A binder at this site must cover the aromatic and aliphatic side chains of a largely helical surface while also accommodating the acidic residues beside them. The target is an Activator of Hsp90 ATPase homologue 1/2-like C-terminal domain-containing protein, and the binder is an antibody Fv.

Target sequence: MDSRTFLYTTYIATTPERLWQALTEPALTERYWGVSFESDWTEGSPLVWKQGGATMADPEQVVLSSDPYRQLAYTWHSFTQAWAKGVGLSEDVRAEIAAERRSAVTFDLEPQGSQVKLTVTHDFDPAGALHAMCSQGWPPILSSLKTLLETGEPLPAR

Starting Fv: VH: QVQLVQSGAEVKKPGASVKVSCKASGYTFKDYAMNWMRQAPGQGLEWMGWIGPKDGITTYADKFQGRVTFTLDTSISTAYMELSRLRSDDTAVYYCARRSFRNGEGEFDKWGQGTLVTVSS VL: DVVMTQSPLSLPVTLGQPASISCRSSQSLVNVFGSNLLHWYLQKPGQSPQLLIYLASNRVWGVPDRFSGSGSGTDFTLKISRVEAEDVGVYYCMQSLQDQRTFGQGTKLEIK

Backbone model:
């Protein structure tokens, strides 16, 4: 594994179908991540992101892989000024990350009896600011996903 | 190696202005924002604002709005801070520092040596 | 403005003993990516500040591993596992979540 690629593995007491739903349904992603999507989730389809009252849509926001209950991958959203205002991100950070190459995330689901092994891979610009920040942020988000699926409630907001 | 070298100490009277320079070397000047801080004798650090090296856009701390101006001369990789209408409580060491969130570099990872500005009648 | 509160403000420590410095913010420092925009600096006597820890827990290259940062949200801690004479100085936390950066008041570490 390239040392600059983010990799996180967790095991969730759930079914592949419930985990897929939690990765794709806007009402669920909003609860543990604060993001909602608009997409038919087919490979190559557009992927609209909504966060902080902003909508991000551009031709490079696409579903890269969609194998239901097994693998979901997509490109990250554009870092627009409207989005940054909506989420309270400073303009200097927004401008810096907007100049980095577009990243993509992959979710791999592997059923293991009564649980699912979830592996999350995110291919950042390895020296980039987004890598430093998201590497800290993924574990709490994914732990909240796990808690939501196992207990019905996400972790408290940080 | 990265260096930020500031101009020398200044003694000023109340009501005057001071301009402190900060010359950068060892990195691509236009890739990093330049920030300014000050520290009054025996006191803590206070942020004054920043200037973006590509576009010259500035953000000033509210306390200094209207009295401070940041400028750049990119041809010599130098940032400037000018503080006007000086008062005795502006006596401080003034620092420049570069800013990046790039992995491994962090906020204000390199600082100038400081410039003492003394304001006295 | 985000208020940063450090404790203690004065920290006398015996050489070789651990030290712990607390920094509390008036609001969460977690940004949209889940990262904590909190940084730690040391200002040794007569010197410019130097960055020790960025994003709450990342040690800058060259900083000894006896320094560690932890915490999230509003409560952050800098620890020195075994204080050495070269660690003397004033420690500051700083938040960069807002454009208006703010520092804690400083903690003066001295050898007693």
């Amino acid at each position: 594994m390239d040392s600059r690629t983010f990799l996180y593995t967790t095991y969730i007491a759930t079914t592949p179908e419930r985990l897929w739903q939690a990765l794709t349904e806007p009402a669920l992603t909003e609860r543990y991540w604060g993001v909602s999507f608009e997409s038919d989730w087919t490979e190559g389809s557009p992927l609209v992101w909504k966060q902080g009252g902003a909508t991000m849509a551009d031709p490079e926001q696409v579903v890269l892989s969609s194998d239901p209950y097994r693998q979901l991958a997509y490109t990250w959203h554009s870092f627009t000024q409207a989005w940054a205002k909506g989420v309270g991100l400073s303009e200097d950070v927004r401008a810096e990350i907007a100049a980095e190459r577009r990243s993509a995330v992959t979710f791999d689901l592997e059923p293991q009896g009564s649980q699912v092994k979830l592996t999350v891979t995110h291919d950042f610009d390895p020296a980039g600011a987004l890598h430093a920040m998201c590497s800290q942020g993924w574990p709490p988000i994914l732990s909240s996903l796990k808690t939501l699926l196992e207990t019905g409630e996400p972790l408290p907001a940080r | 190696q990265v260096q930020l070298v500031q101009s020398g100490a200044e003694v000023k009277k109340p009501g005057a202005s001071v301009k402190v320079s900060c010359k950068a070397s060892g990195y691509t000047f236009k890739d990093y924002a330049m920030n300014w801080m000050r520290q009054a004798p025996g006191q803590g650090l206070e942020w004054m604002g920043w200037i973006g090296p590509k576009d010259g856009i500035t953000t000033y701390a509210d306390k200094f709005q209207g009295r401070v101006t940041f400028t750049l001369d990119t041809s010599i990789s130098t940032a400037y801070m000018e503080l006007s209408r000086l008062r005795s409580d502006d006596t401080a060491v003034y620092y420049c520092a570069r800013r990046s969130f790039r992995n491994g570099e962090g906020e204000f990872d390199k600082w100038g040596q400081g410039t003492l500005v003394t304001v006295s009648s | 403005d985000v208020v940063m509160t450090q404790s203690p403000l004065s920290l006398p420590v015996t050489l070789g003993q651990p030290a712990s410095i607390s920094c509390r913010s008036s609001q969460s420092l977690v940004n949209v990516f889940g990262s904590n925009l909190l940084h730690w600096y040391l200002q040794k006597p007569g010197q410019s500040p130097q960055l020790l820890i960025y994003l709450a827990s990342n040690r800058v290259w060259g900083v000894p591993d006896r320094f560690s940062g932890s915490g999230s949200g509003t409560d952050f801690t800098l620890k020195i596992s075994r204080v050495e004479a070269e660690d003397v100085g004033v420690y500051y936390c700083m938040q960069s979540l807002q454009d208006q950066r703010t520092f804690g008041q400083g903690t003066k570490l001295e050898i007693k």

All structures and mutational effects are inferred from a computational model rather than measured. Numbering is sequential along each chain shown. Each trial is compared with the parent, the best design up to that point.

## Trial 1: light-chain V32L

Light-chain V32L sharply lowers predicted affinity. In the parent, this CDR-L1 valine rests against target W83 and V87, whereas the variant cannot be placed reliably on the target. Leucine is also hydrophobic but reaches farther, which suggests that space here is limited.

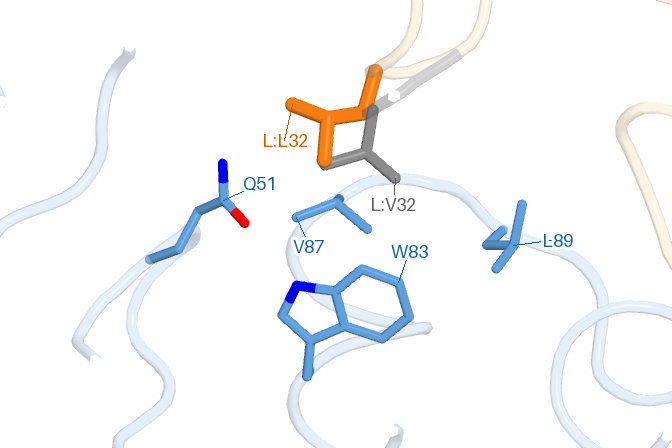
Light-chain V32L near target W83 and V87, with the old side chain in gray, the new one in orange and target residues in blue. Throughout, dashed lines are the polar contacts of just the one model drawn; the text goes by what most predictions agree on, which may be fewer bonds.

## Trial 2: light-chain V32T

Between light-chain V32T and the parent, the predicted advantage goes to the parent by a wide margin. Again, no dependable binding geometry emerges. Threonine has nearly the shape of valine but trades a methyl for a hydroxyl, so target W83 and V87 appear to need a nonpolar partner.

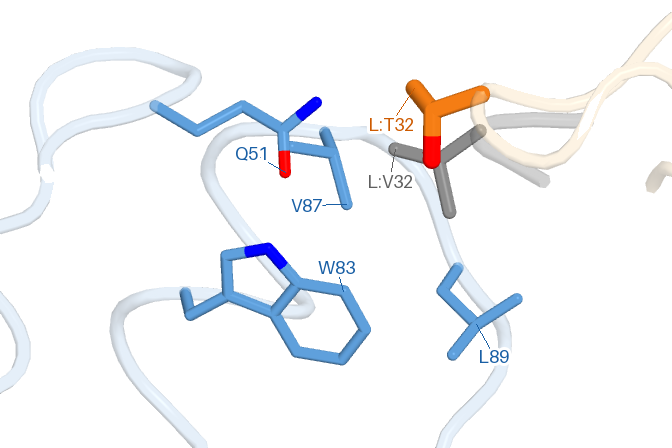
Light-chain V32T, overlaid on the parent's pose, with target W83 and V87.

## Trial 3: heavy-chain N103Y and light-chain F33L

With heavy-chain N103Y and light-chain F33L together, computed affinity declines steeply. In the parent, heavy-chain N103 in CDR-H3 forms a backbone-to-backbone hydrogen bond with target A127. Light-chain F33 in CDR-L1 sits among target F79, W83, L89, I97, L130, M133 and C134. Leucine might underfill this hydrophobic pocket, but the variant's placement is uncertain and the trial does not separate the mutations.

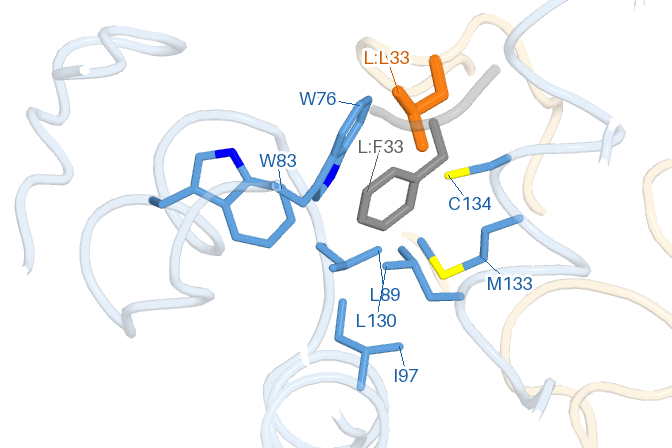
Light-chain F33L among target residues including W83, L89, I97, L130 and M133.

## Trial 4: light-chain D99A

The light-chain D99A variant is expected to lose much of its affinity. This CDR-L3 aspartate contacts target S90 and lies near target D92, so removing its charge could in principle relieve repulsion. Yet the variant has no well-defined bound arrangement, and the parent's contacts do not explain so large a loss.

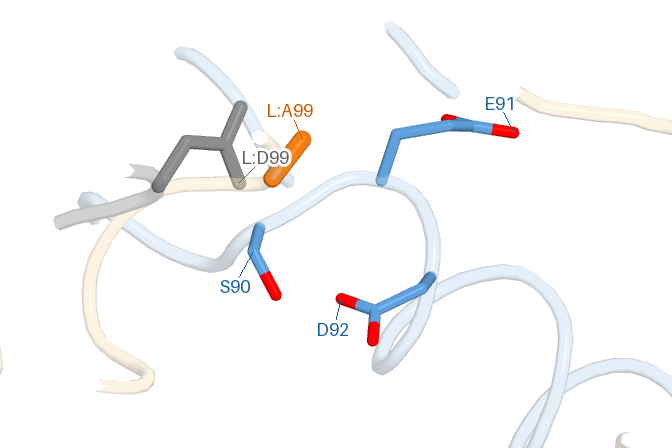
Light-chain D99A beside target S90, E91 and D92.

## Trial 5: light-chain S35T

With light-chain S35T, predicted binding stays about the same. The CDR-L1 serine touches target M133 and hydrogen-bonds to Q136. Threonine touches both and bonds to the M133 backbone instead. The exchange appears neutral, and the starting design remains the parent.

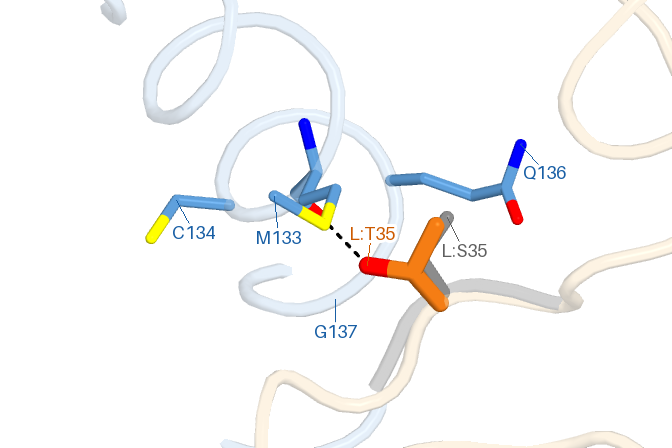
Light-chain S35T with target M133, C134, Q136 and G137.

## Trial 6: light-chain S35A

By the model's reckoning, light-chain S35A makes a stronger binder than the parent. Alanine keeps the contact with target M133 and gives up the hydrogen bond to Q136. A hydroxyl must shed water to enter an interface, and here its bond may not repay that cost. S35A is carried forward.

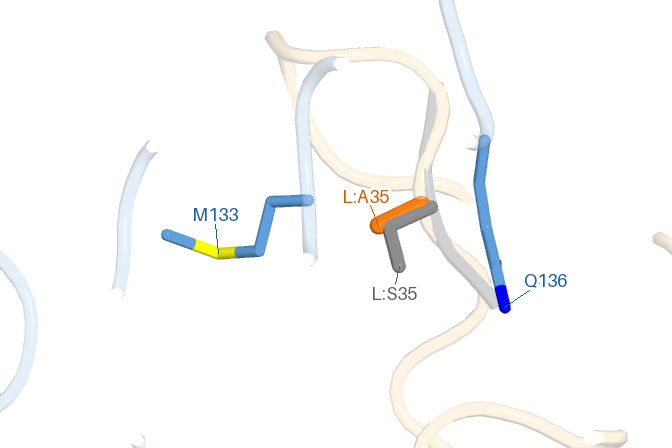
Light-chain S35A beside target M133 and Q136.

## Trial 7: heavy-chain N103Y

Heavy-chain N103Y alone greatly reduces predicted affinity. The asparagine lies against target A127, with a hydrogen bond between their backbones, while the tyrosine variant has no trustworthy placement. A bulky ring may prevent that close approach. This mutation could account for the loss in trial 3, leaving the effect of light-chain F33L unresolved.

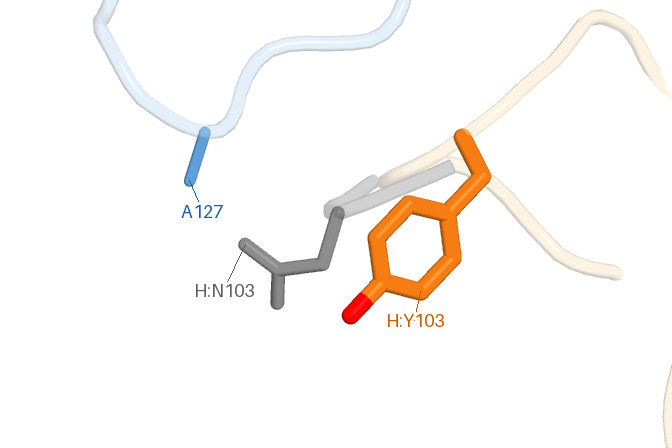
Heavy-chain N103Y, overlaid on the parent's pose, next to target A127.

## Trial 8: light-chain V30W and G34D

Light-chain V30W with G34D leaves the parent far ahead in modelled binding. Both original CDR-L1 residues graze target R158, and the glycine also brushes M133, Q136 and G137. Both replacements press against R158, and the aspartate forms a salt bridge with it and contacts G137. Heavy-chain R99 also gains contacts with target D92 and V93. These additions do not explain the decline, although replacing glycine may strain the loop.

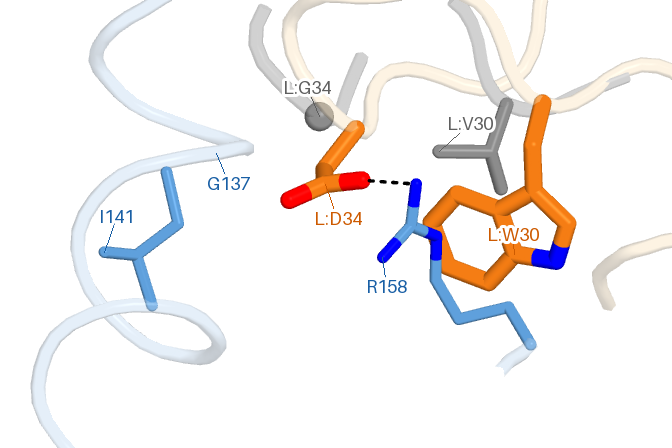
Light-chain V30W and G34D with target G137, I141 and R158.

## Trial 9: heavy-chain F101I

The computed affinity of heavy-chain F101I is on par with the parent's. The CDR-H3 phenylalanine contacts target A129 and hydrogen-bonds through its backbone to E96, whereas isoleucine only skims E96. The ring therefore seems dispensable, but the mutation is not kept.

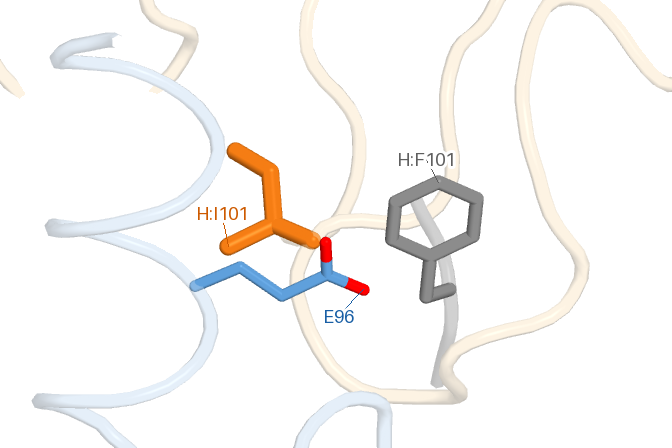
Heavy-chain F101I near target E96, with the parent overlaid on the variant's pose.

## Trial 10: heavy-chain S100E

Heavy-chain S100E is expected to retain roughly the parent's affinity. The CDR-H3 serine hydrogen-bonds to target E96, while glutamate finds no lasting contact. That bond apparently contributes little, and the long side chain may keep its charge clear of the target. The parent is unchanged.

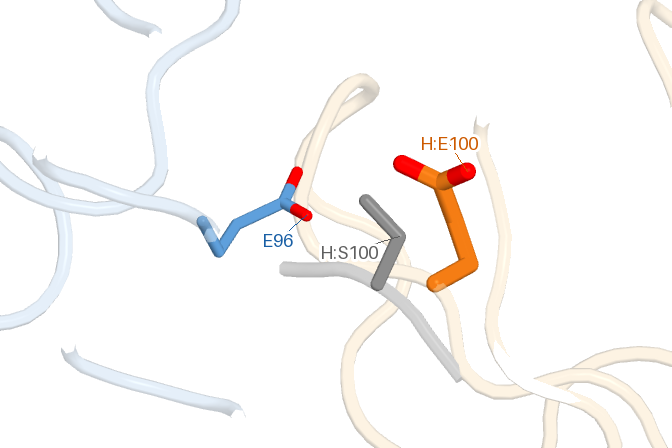
Heavy-chain S100E near target E96.

## Trial 11: heavy-chain S100D and light-chain V32P

When heavy-chain S100D and light-chain V32P are combined, predicted binding goes down. Aspartate replaces the hydrogen bond to target E96 with a nearby like charge. Proline keeps the contact with target V87 but exchanges W83 for L89. Repulsion, altered packing or both could be responsible.

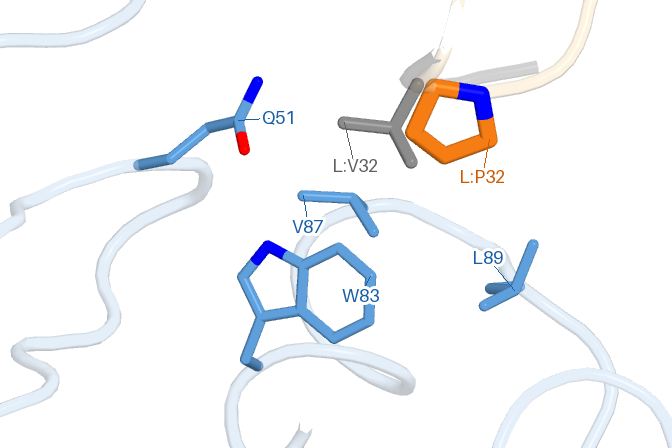
Light-chain V32P with target Q51, W83, V87 and L89.

## Trial 12: light-chain A35Y

The model rates light-chain A35Y a much weaker binder than the parent. Tyrosine trades alanine's contact with target M133 for a hydrogen bond to Q136, and the Fv shifts. Heavy-chain S100 and F101 lose their hydrogen bonds to target E96, as does heavy-chain N103 to A127. New interactions of heavy-chain R102 with target E96 and A127, and of light-chain N31 with target G88, apparently fail to compensate. The ring is probably too large for the original fit.

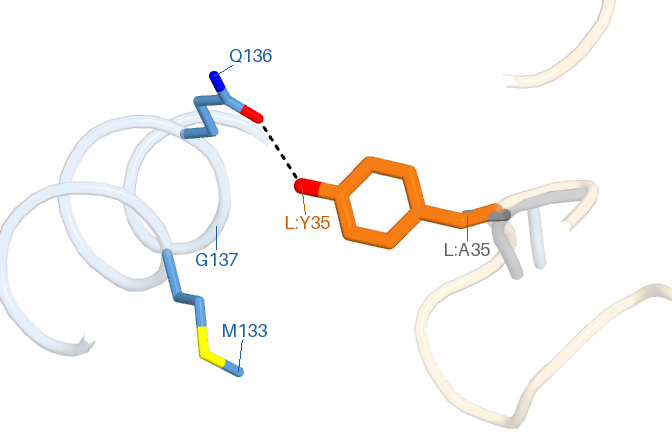
Light-chain A35Y near target M133, Q136 and G137, with the parent overlaid on the variant's pose.

## Trial 13: heavy-chain S100R

Heavy-chain S100R raises predicted affinity. Serine's hydrogen bond to target E96 gives way to a glancing contact, and heavy-chain N103 gains contact with target A132. The arginine makes no salt bridge, but its charge may complement the acidic surface from a distance. Since glutamate is tolerated here, charge is probably only part of the explanation. S100R is carried forward.

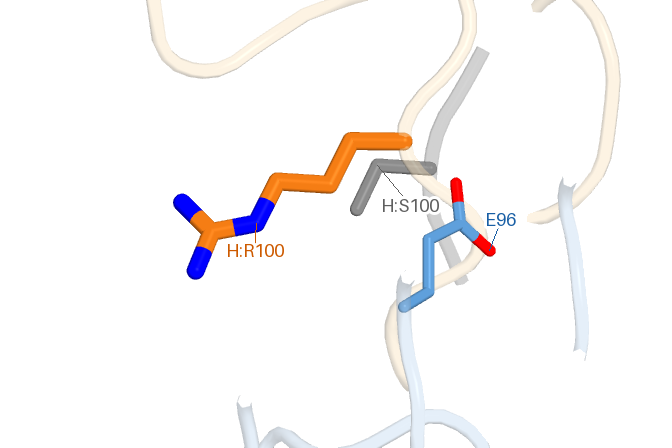
Heavy-chain S100R near target E96.

## Trial 14: light-chain L97T and R101K

Light-chain L97T with R101K gives the variant the predicted advantage. The direct contacts of these CDR-L3 positions change little: threonine, like leucine, grazes target G88 and S90, and lysine preserves the salt bridge to D92. Elsewhere, heavy-chain W50 and F101 and light-chain N31 gain contacts with target E91, A132 and L89, respectively. Heavy-chain N103 loses target A132, and light-chain L55 loses target M133. The benefit may reflect this repacking and cannot be assigned to either mutation. Both are carried forward.

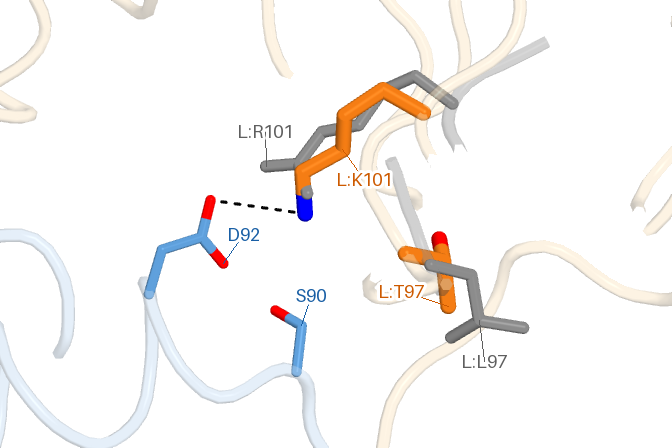
Light-chain L97T and R101K with target S90 and D92.

## Trial 15: light-chain V30I and A35P

With light-chain V30I and A35P, computed affinity declines. Isoleucine contacts target R158 more fully than valine, while proline keeps alanine's contact with M133 but not Q136. Light-chain F33 gains a backbone hydrogen bond to target G137, but those from heavy-chain N103 to target A127 and light-chain N36 to target Q136 disappear. Proline may distort the loop, although its effect is not isolated. The parent is retained.

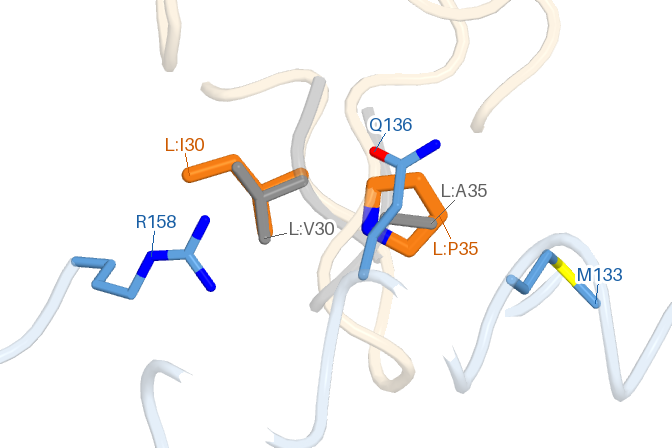
Light-chain V30I and A35P with target M133, Q136 and R158.

## Final design and site preferences

The best design carries heavy-chain S100R and light-chain S35A, L97T and R101K, and is predicted to bind far better than the start.

Final Fv: VH: QVQLVQSGAEVKKPGASVKVSCKASGYTFKDYAMNWMRQAPGQGLEWMGWIGPKDGITTYADKFQGRVTFTLDTSISTAYMELSRLRSDDTAVYYCARRRFRNGEGEFDKWGQGTLVTVSS VL: DVVMTQSPLSLPVTLGQPASISCRSSQSLVNVFGANLLHWYLQKPGQSPQLLIYLASNRVWGVPDRFSGSGSGTDFTLKISRVEAEDVGVYYCMQSTQDQKTFGQGTKLEIK

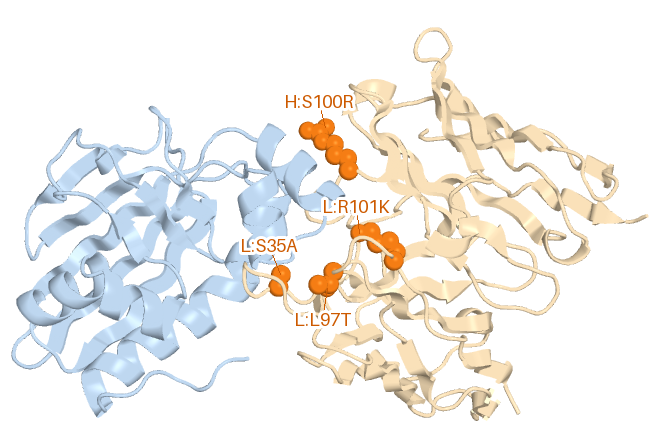
The final complex, with the target in pale blue, the binder in pale orange and side chains that differ from the start as orange spheres.

The predictions favor a closely fitted, nonpolar CDR-L1 tip. Light-chain F33 fills the hydrophobic pocket, valine suits light-chain position 32 against target W83 and V87, and alanine suits light-chain position 35 against target M133. Near the acidic target residues, they favor basic side chains. Heavy-chain R99 pairs with target D92 and E96, light-chain K101 with D92, and heavy-chain R102 with D125, while arginine is the best residue tried at heavy-chain position 100.

They also favor keeping heavy-chain N103 against target A127, and light-chain D99 despite its acidic neighbor. The changes to avoid are a longer or polar side chain at light-chain position 32, a bulky ring at light-chain position 35 or heavy-chain position 103, and, less certainly, adding proline to CDR-L1 or replacing its G34.